This nanobody covers a mixed patch on glutaredoxin from Actinomycetes, a small redox protein: part of a helix, the neighboring strands and a short loop. Greasy side chains sit there among charged ones, and exposed strand backbone offers hydrogen bonds. All structures and binding outcomes here were computed, none measured. Numbering runs sequentially along each chain.

Target, which may be one domain of the protein: MTSSPITGTTTATITLVVSSGCHFCRDAQDALEEIGHDFPIQVRSIDLRSREGLRLAQQFRASMSPLVLVDGQFLSAGRLPRGKLRAVLSARAAQARTAS

Starting nanobody: QVQLVESGGGLVQAGGSLRLSCAASGRLILIQAIGWFRQAPGKEREFVAAIEWIDGNTYYADSVKGRFTISRDNAKNTVYLQMNSLKPEDTAVYYCAARKIDRLSDEPEAYDYWGQGTQVTVSS

Here is the predicted structure of the unmutated complex.
């Protein structure tokens, strides 16, 4: 039997830790919808009040919502920086191309 | 910006089976889960089953556990509800619903997008 194909190696996982009444959370969702047109991303939403949400906020010392991670690494807390996110995703894509 | 289209409803004898489909299209990047609800005449819309978009975890109402199976075909952006051992009390309009990333819930008001529904009628 042939081995299963490798999945998910090119798709970036964006983690968004959100709260109710979060001033910048809709803006972050809008940004991710736009950026998802240009880059293969998968978005995971986590409620800040959940056990995992609190753990992540403490781990990254996030004082503002939303907390945004790319592949588990800190990107931002508060207003999602569209330019920074695009730069991170572009660099990731370029590295994947040269590593193959 | 998400559209959901149900299909597969119809008339079936008690003990029979049906498979419902929910085809999702549009901007799916924020969708956290797709689920099924049903509503019989004069009753409130009730949760049936849901599947998490990313992890594939499934959830079922107690009234359908062991008889219904929810599944997903990632390539087609389609969610299925396989309904076995159907009973007259399963008669209802079945609705597909999708929720954005801000909350998990089995309550209808937590779902952001809805299909038009498909009738399932189970005769005795």
């Amino acid at each position: 039997m042939t081995s299963s194909p490798i999945t998910g190696t090119t798709t970036a996982t964006i983690t968004l830790v959100v709260s109710s009444g979060c001033h910048f959370c809709r803006d972050a969702q809008d940004a991710l919808e736009e950026i998802g047109h240009d880059f293969p991303i998968q978005v995971r939403s986590i409620d800040l009040r959940s056990r995992e949400g609190l753990r992540l906020a403490q781990q990254f010392r996030a004082s503002m919502s939303p907390l945004v991670l790319v592949d588990g690494q800190f990107l931002s807390a508060g207003r999602l920086p569209r330019g920074k996110l695009r730069a991170v995703l572009s660099a990731r894509a370029a590295q994947a191309r040269t590593a193959s | 910006q998400v559209q959901l289209v149900e299909s597969g409803g119809g008339l079936v004898q008690a003990g029979g089976s049906l498979r419902l489909s929910c085809a999702a299209s549009g901007r799916l990047i924020l969708i956290q889960a797709i689920g099924w609800f049903r509503q019989a005449p004069g009753k409130e819309r009730e949760f049936v089953a849901a599947i998490e978009w990313i992890d594939g975890n499934t959830y079922y109402a107690d009234s359908v556990k062991g008889r219904f199976t929810i599944s997903r075909d990632n390539a087609k952006n389609t969610v299925y509800l396989q309904m076995n051992s159907l009973k007259p009390e399963d008669t209802a309009v079945y609705y597909c619903a999708a929720r954005k990333i801000d909350r998990l819930s089995d309550e209808p008001e937590a779902y952001d997008y809805w299909g038009q529904g498909t009738q399932v009628t189970v005769s005795s």

On the target, the patch took in Q29, L32 and E33 of the helix, V18 and the run from I41 to D47 in the strands, and S50 and R51 beyond. The starting binder reached it mainly through its first two CDRs. In CDR1, R27 hydrogen-bonded to the backbone of target E33 and to H37, I29 lay against E33 and I41, L30 touched Q29, and Q32 hydrogen-bonded to the backbone of S45. In CDR2, I54 rested on Q42 and R44, while D55 formed a salt bridge with R44. This design was the first incumbent.

## Mutant 1: positions 54, 55 and 102

This mutant combined I to L at position 54, D to N at position 55 and D to E at position 102. It underperformed the incumbent in silico, and the starting design was kept. The incumbent's I54 covered target Q42 and R44, D55 paired with R44, and D102 in CDR3 made only slight contact with S45. The model gave no dependable placement for the new side chains. N55 has no charge to pair with R44, which may have contributed, but the three mutations were not separated.

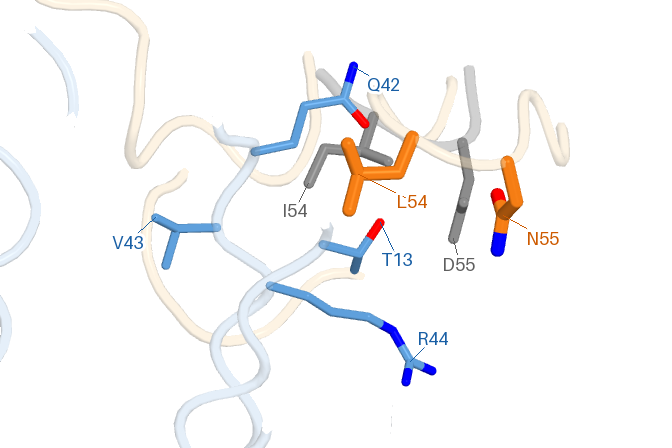
I to L at position 54 and D to N at position 55, with the old side chains in gray, the new ones in orange and target residues T13, Q42, V43 and R44 in blue. In every panel, a dashed line is a polar contact in that particular model; a bond that most other predictions lack is treated as absent in the text.

## Mutant 2: position 29

The mutation was I to H at position 29, in CDR1. Computed binding went down, so the incumbent stayed. I29 had been lying against E33 and I41 of the target; the position of H29 could not be modelled reliably. A likely reason is polarity: histidine is a poorer partner than isoleucine for a greasy residue such as I41.

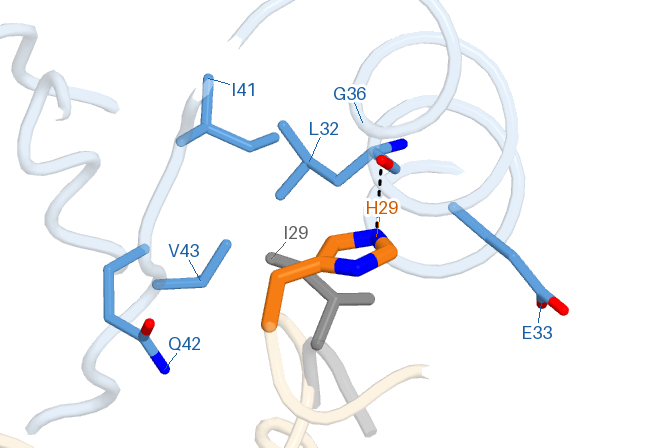
I to H at position 29, near target residues L32, E33, G36, I41, Q42 and V43.

## Mutant 3: position 54

Here I became D at position 54, in CDR2. The mutant underperformed by a wide margin in silico, and the incumbent was unchanged. I54 had covered target Q42 and R44, and no trustworthy contacts could be assigned to D54. An acid near R44 might look attractive, but D55 already paired with that arginine. The loss of a greasy side chain probably cost more than the extra charge returned.

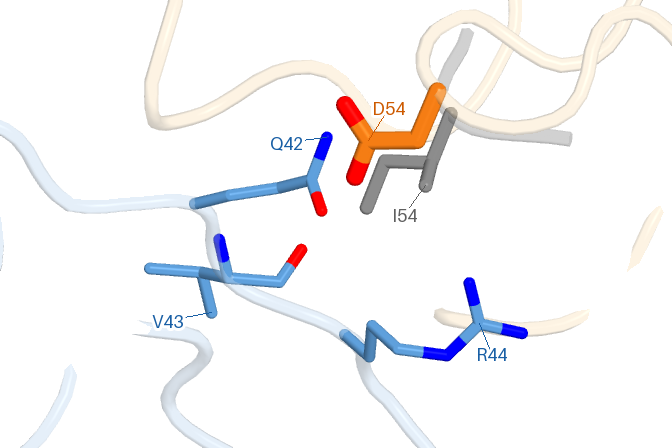
I to D at position 54, laid onto the earlier design's pose, with target residues Q42, V43 and R44.

## Mutant 4: positions 27, 54 and 55

Three mutations came together: R to H at position 27, I to T at position 54 and D to E at position 55. Their computed binding was lower than the incumbent's, which remained the starting design. Before the change, R27 hydrogen-bonded to the backbone of E33 and to H37, I54 lay on Q42 and R44, and D55 held its salt bridge with R44. None of the replacements had a well-defined modelled position. T54 is smaller and more polar than isoleucine, a plausible handicap, though the result cannot be assigned to any one of the three.

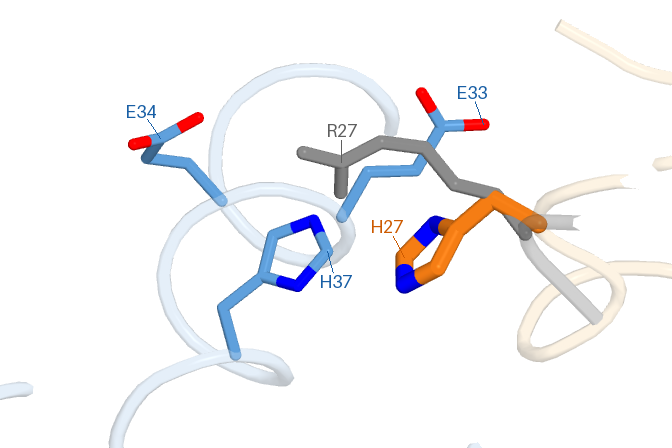
R to H at position 27, with target residues E33, E34 and H37.

## Mutant 5: position 54

The mutation was I to E at position 54. It underperformed heavily in silico, leaving the incumbent in place. As before, what was given up was I54's contact with target Q42 and R44, and the prediction was too uncertain to show what E54 touched instead. Glutamate is longer than aspartate but just as charged, so the result again suggests that this spot wants a greasy side chain more than a second acid.

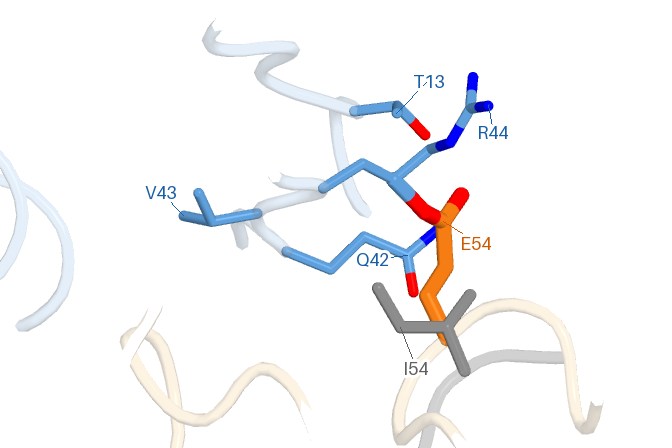
I to E at position 54, with target residues T13, Q42, V43 and R44.

## Mutant 6: position 104

In CDR3, L was changed to E at position 104. This mutant outperformed the incumbent in silico and took its place. Neither L104 nor E104 had a steady contact with the target in this comparison. Elsewhere, the binder's R27 gained a salt bridge with target E33, and its R103 gained one with D47. Those pairings fit a better prediction, but the contacts do not show how a change at position 104 would have produced them.

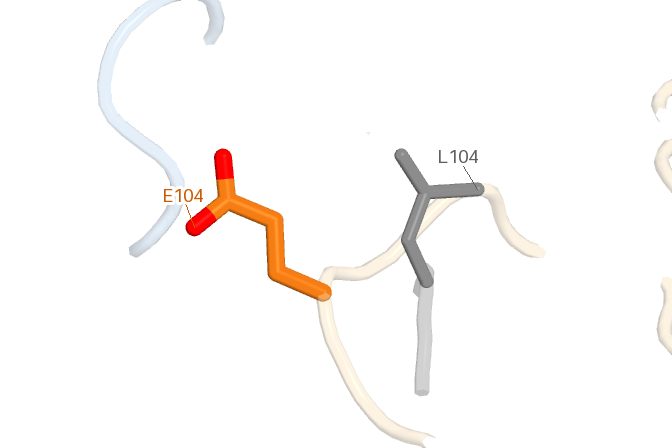
L to E at position 104, with the old binder laid onto the new pose and no target residue close enough to be drawn.

## Mutant 7: position 29

The mutation was I to L at position 29, on the background carrying E104. Computed binding went up, and L29 was carried forward in the new incumbent. I29 had touched target E33, I41 and V43; L29 kept all three and added L32. Leucine is as greasy as isoleucine but differently branched, and the added contact with another leucine probably helped.

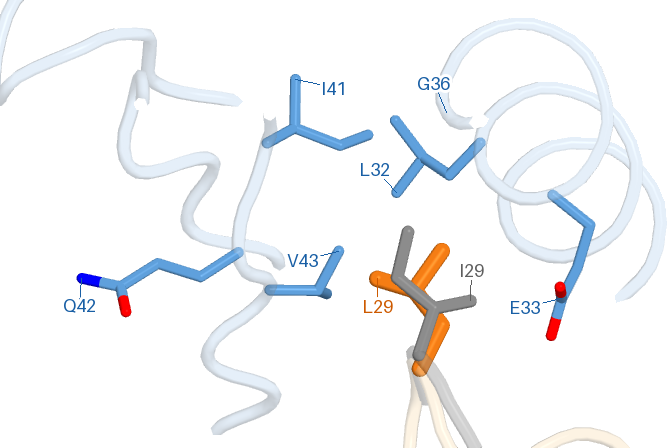
I to L at position 29, with target residues L32, E33, G36, I41, Q42 and V43.

## Mutant 8: position 104

This mutant changed E to D at position 104. It fell far below the incumbent in silico, so E104 stayed. In the incumbent's model, E104 now lay against target S50 and R51, hydrogen-bonded to the backbone of R51 and formed a salt bridge with its side chain. D104 had no reliable placement. Aspartate carries the same charge on a shorter side chain, so reach may have been the problem in this background.

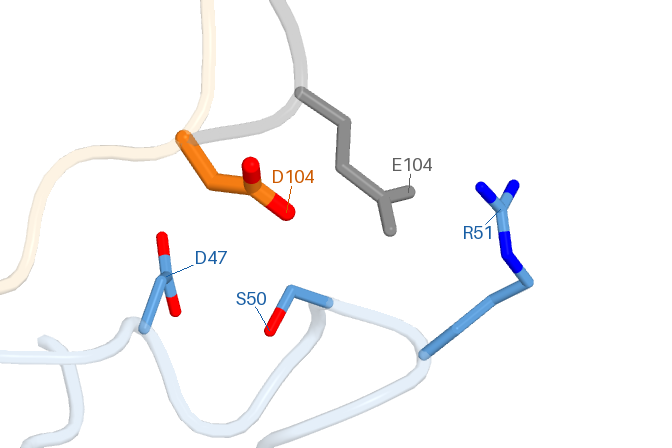
E to D at position 104, laid onto the earlier design's pose, with target residues D47, S50 and R51.

## Mutant 9: position 32

At position 32, in CDR1, Q was changed to N. The mutant underperformed by a large margin in silico, and the incumbent held. Q32 had hydrogen-bonded to the backbone of target V43 and S45 while lying against R44 and S45. No confident arrangement emerged for N32. Asparagine has the same amide on a shorter side chain, so it may have been unable to keep both backbone partners.

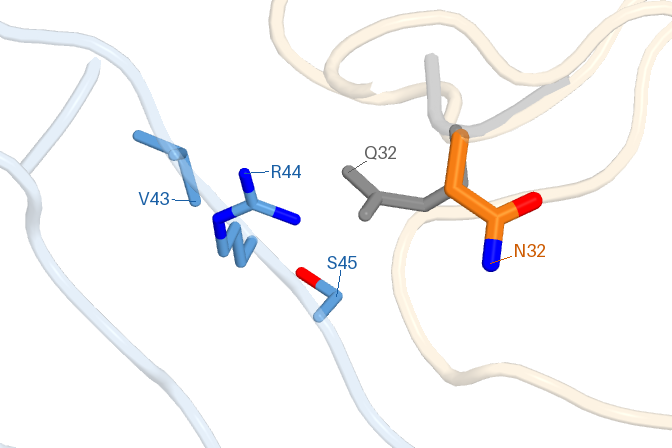
Q to N at position 32, laid onto the earlier design's pose, with target residues V43, R44 and S45.

## Mutant 10: position 101

The mutation was I to Y at position 101, in CDR3. Computed binding went down, and the incumbent kept I101. Both side chains touched target V18 and D47, so the direct contacts hardly changed. Around them, R27 moved from E33 to Q29, L29 lost I41, and D102 lost its backbone-to-backbone hydrogen bond with D47, although the backbone of K100 gained a hydrogen bond to S45. The larger, aromatic tyrosine may have disturbed its neighbors.

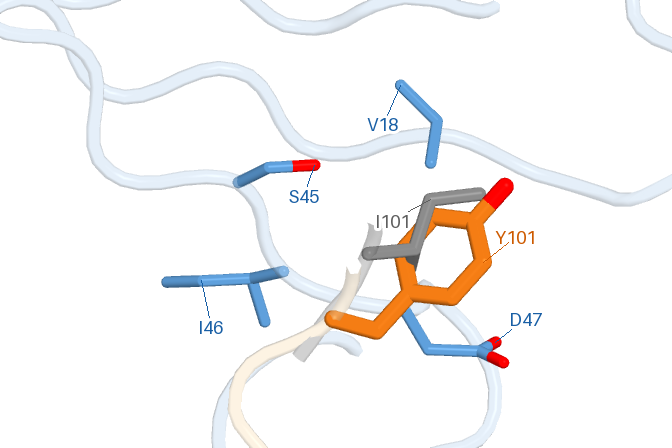
I to Y at position 101, with target residues V18, S45, I46 and D47.

## Mutant 11: position 102

D became F at position 102. The mutant outperformed in silico and became the incumbent. The backbone at this position kept its hydrogen bonds with the backbone of target S45 and D47. The new side chain added contacts with I46 and S50, and neighboring I101 gained one with S45. A greasy ring in place of an acid plausibly suited I46, and it also removed a negative charge from the vicinity of D47.

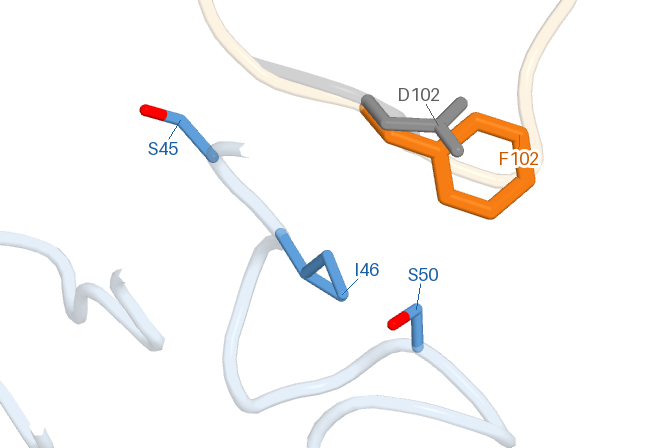
D to F at position 102, with target residues S45, I46 and S50.

## Mutant 12: positions 32, 55 and 103

This mutant carried Q to N at position 32, D to K at position 55 and R to K at position 103. It underperformed in silico, and the incumbent was retained. N32 lost the hydrogen bonds to the backbone of V43 and S45 and kept only faint contact with R44 and S45. K55 replaced a salt bridge with R44 by a like charge beside it. K103 still lay against D47, without the like charge that R103 had placed near target R49. Repulsion at R44 is a reasonable suspect, but the mutations were tested together.

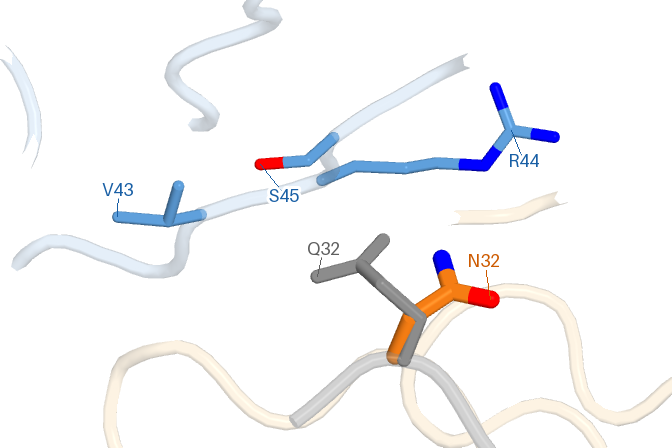
Q to N at position 32, with target residues V43, R44 and S45.

## Mutant 13: position 104

The mutation was E to S at position 104. Computed binding went down, and E104 remained in the incumbent. E104 had touched S50 and hydrogen-bonded to the backbone of R51, whereas S104 had no lasting contact with the target. I101 also lost its contact with S45. Serine is short and uncharged, so it probably could not replace what the acid offered near R51.

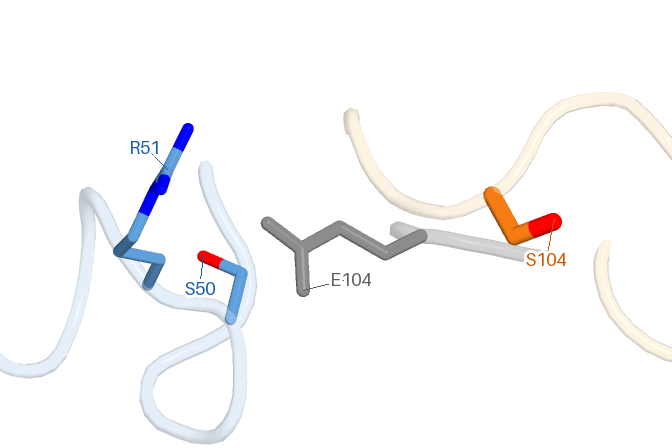
E to S at position 104, with target residues S50 and R51.

## Mutant 14: position 30

In CDR1, L was changed to D at position 30. The mutant underperformed severely in silico, and the incumbent was kept. L30 had covered target Q29, E33 and V43; D30 held none of them steadily. It instead formed a salt bridge with R27 of the binder itself, and L29 lost its contact with I41. An acid is a poor match for greasy V43 and acidic E33, which probably explains much of the drop.

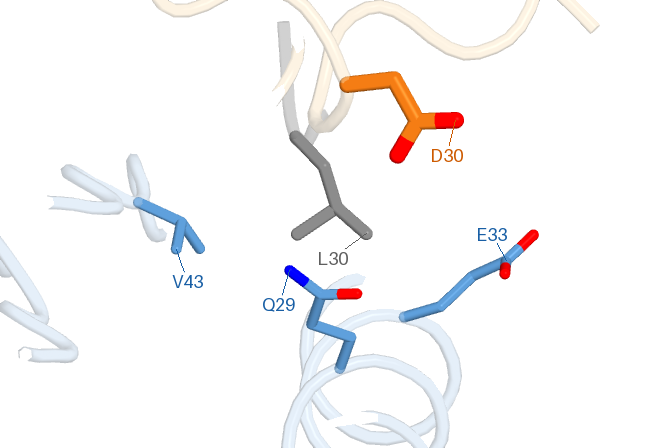
L to D at position 30, with target residues Q29, E33 and V43.

## Mutant 15: positions 102, 103 and 104

Three neighboring CDR3 residues changed at once: F to L at position 102, R to K at position 103 and E to D at position 104. Together they outperformed the incumbent in silico, and all three were carried forward. L102 kept the backbone hydrogen bonds with S45 and D47 but lost the side-chain contacts with I46 and S50. K103 still touched D47 and no longer placed a like charge near R49. D104 kept the contact with S50 and the hydrogen bond to the backbone of R51, and added a salt bridge with R51. That charge pairing may have helped, but no single mutation can be credited.

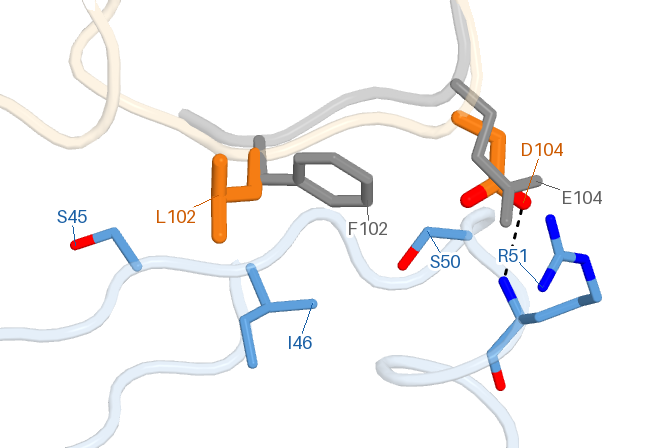
F to L at position 102 and E to D at position 104, with target residues S45, I46, S50 and R51.

## Mutant 16: position 103

K was replaced by N at position 103. Computed binding was about level with the incumbent's, which therefore stayed in place with K103. Both side chains lay against target D47, while R27 lost its contact with E33. The shared contact with D47 fits the near-tie, and lysine's positive charge appears to matter little here.

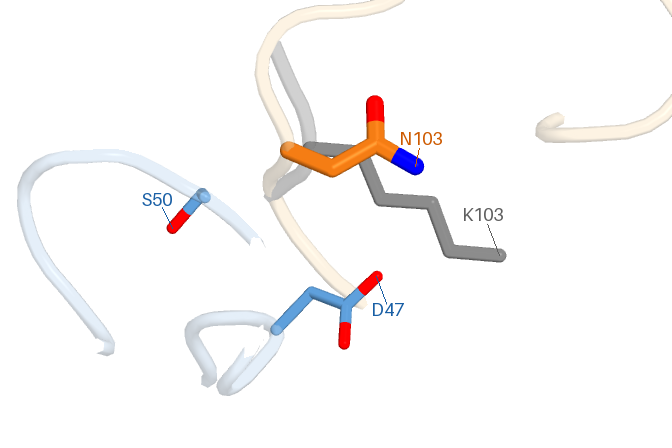
K to N at position 103, with target residues D47 and S50.

## Mutant 17: position 101

The mutation was I to Y at position 101, on the background carrying L102, K103 and D104. It underperformed in silico, and the incumbent kept I101. I101 had touched V18, S45, I46 and D47. Y101 kept V18 and S45 and gained a hydrogen bond to Q29, but lost I46 and D47. L102 gained a contact with R44, while L30 lost one with E33. The polar gain probably did not make up for the lost greasy contact with I46.

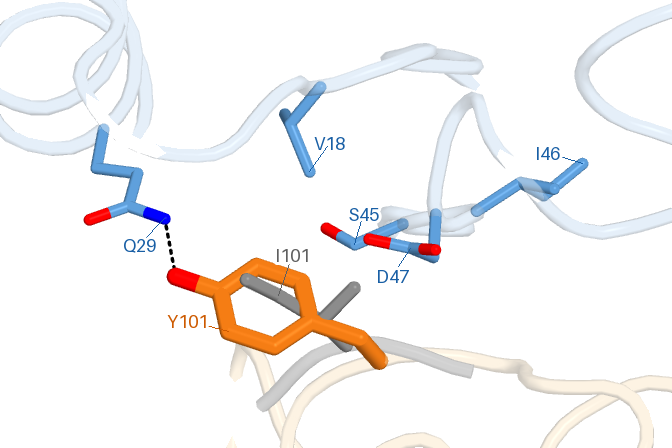
I to Y at position 101, with target residues V18, Q29, S45, I46 and D47.

## The overall best design

The best design was the incumbent from mutant 15. It differed from the start by I to L at position 29, D to L at position 102, R to K at position 103 and L to D at position 104, and its predicted binding was far better.

Final nanobody: QVQLVESGGGLVQAGGSLRLSCAASGRLLLIQAIGWFRQAPGKEREFVAAIEWIDGNTYYADSVKGRFTISRDNAKNTVYLQMNSLKPEDTAVYYCAARKILKDSDEPEAYDYWGQGTQVTVSS

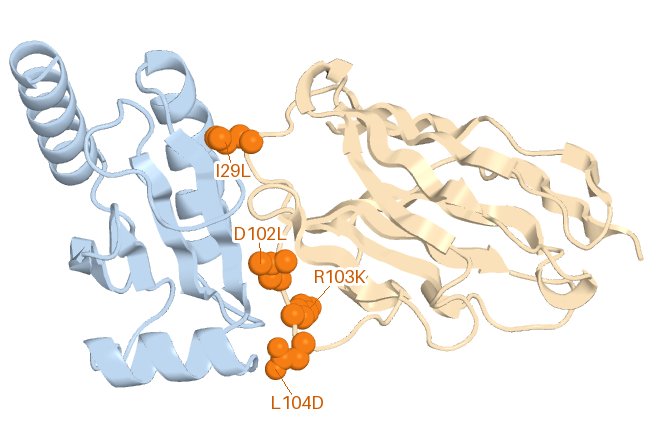
The whole final complex, with the target in pale blue, the binder in pale orange and the side chains that differ from the start as orange spheres.

## What this target wants from a binder

In CDR1, the predictions favored leucine at position 29 against L32, E33, I41 and V43, with histidine a poor substitute. Leucine at position 30 suited Q29, E33 and V43, where an acid did badly. Glutamine at position 32 served the backbone of V43 and S45, and shortening it to asparagine was costly on its own. R27 lay near E33, but its replacement was tested only alongside other mutations.

In CDR2, the predictions favored isoleucine at position 54 over Q42 and R44, and acids there should be avoided. Aspartate at position 55 paired with R44. Its replacements all came in losing combinations, so the case for keeping it is reasonable but unproven.

In CDR3, isoleucine at position 101 was preferred to tyrosine on two backgrounds. Position 102 accepted a greasy side chain while its backbone held S45 and D47; phenylalanine won alone, leucine only in company. Position 103 was tolerant, with lysine and asparagine nearly equal beside D47. Position 104 favored an acid near R51, but the better acid depended on its neighbors: aspartate failed beside D102 and R103, yet belonged to the winning trio with L102 and K103. The safest reading is to retest that position whenever the residues around it change.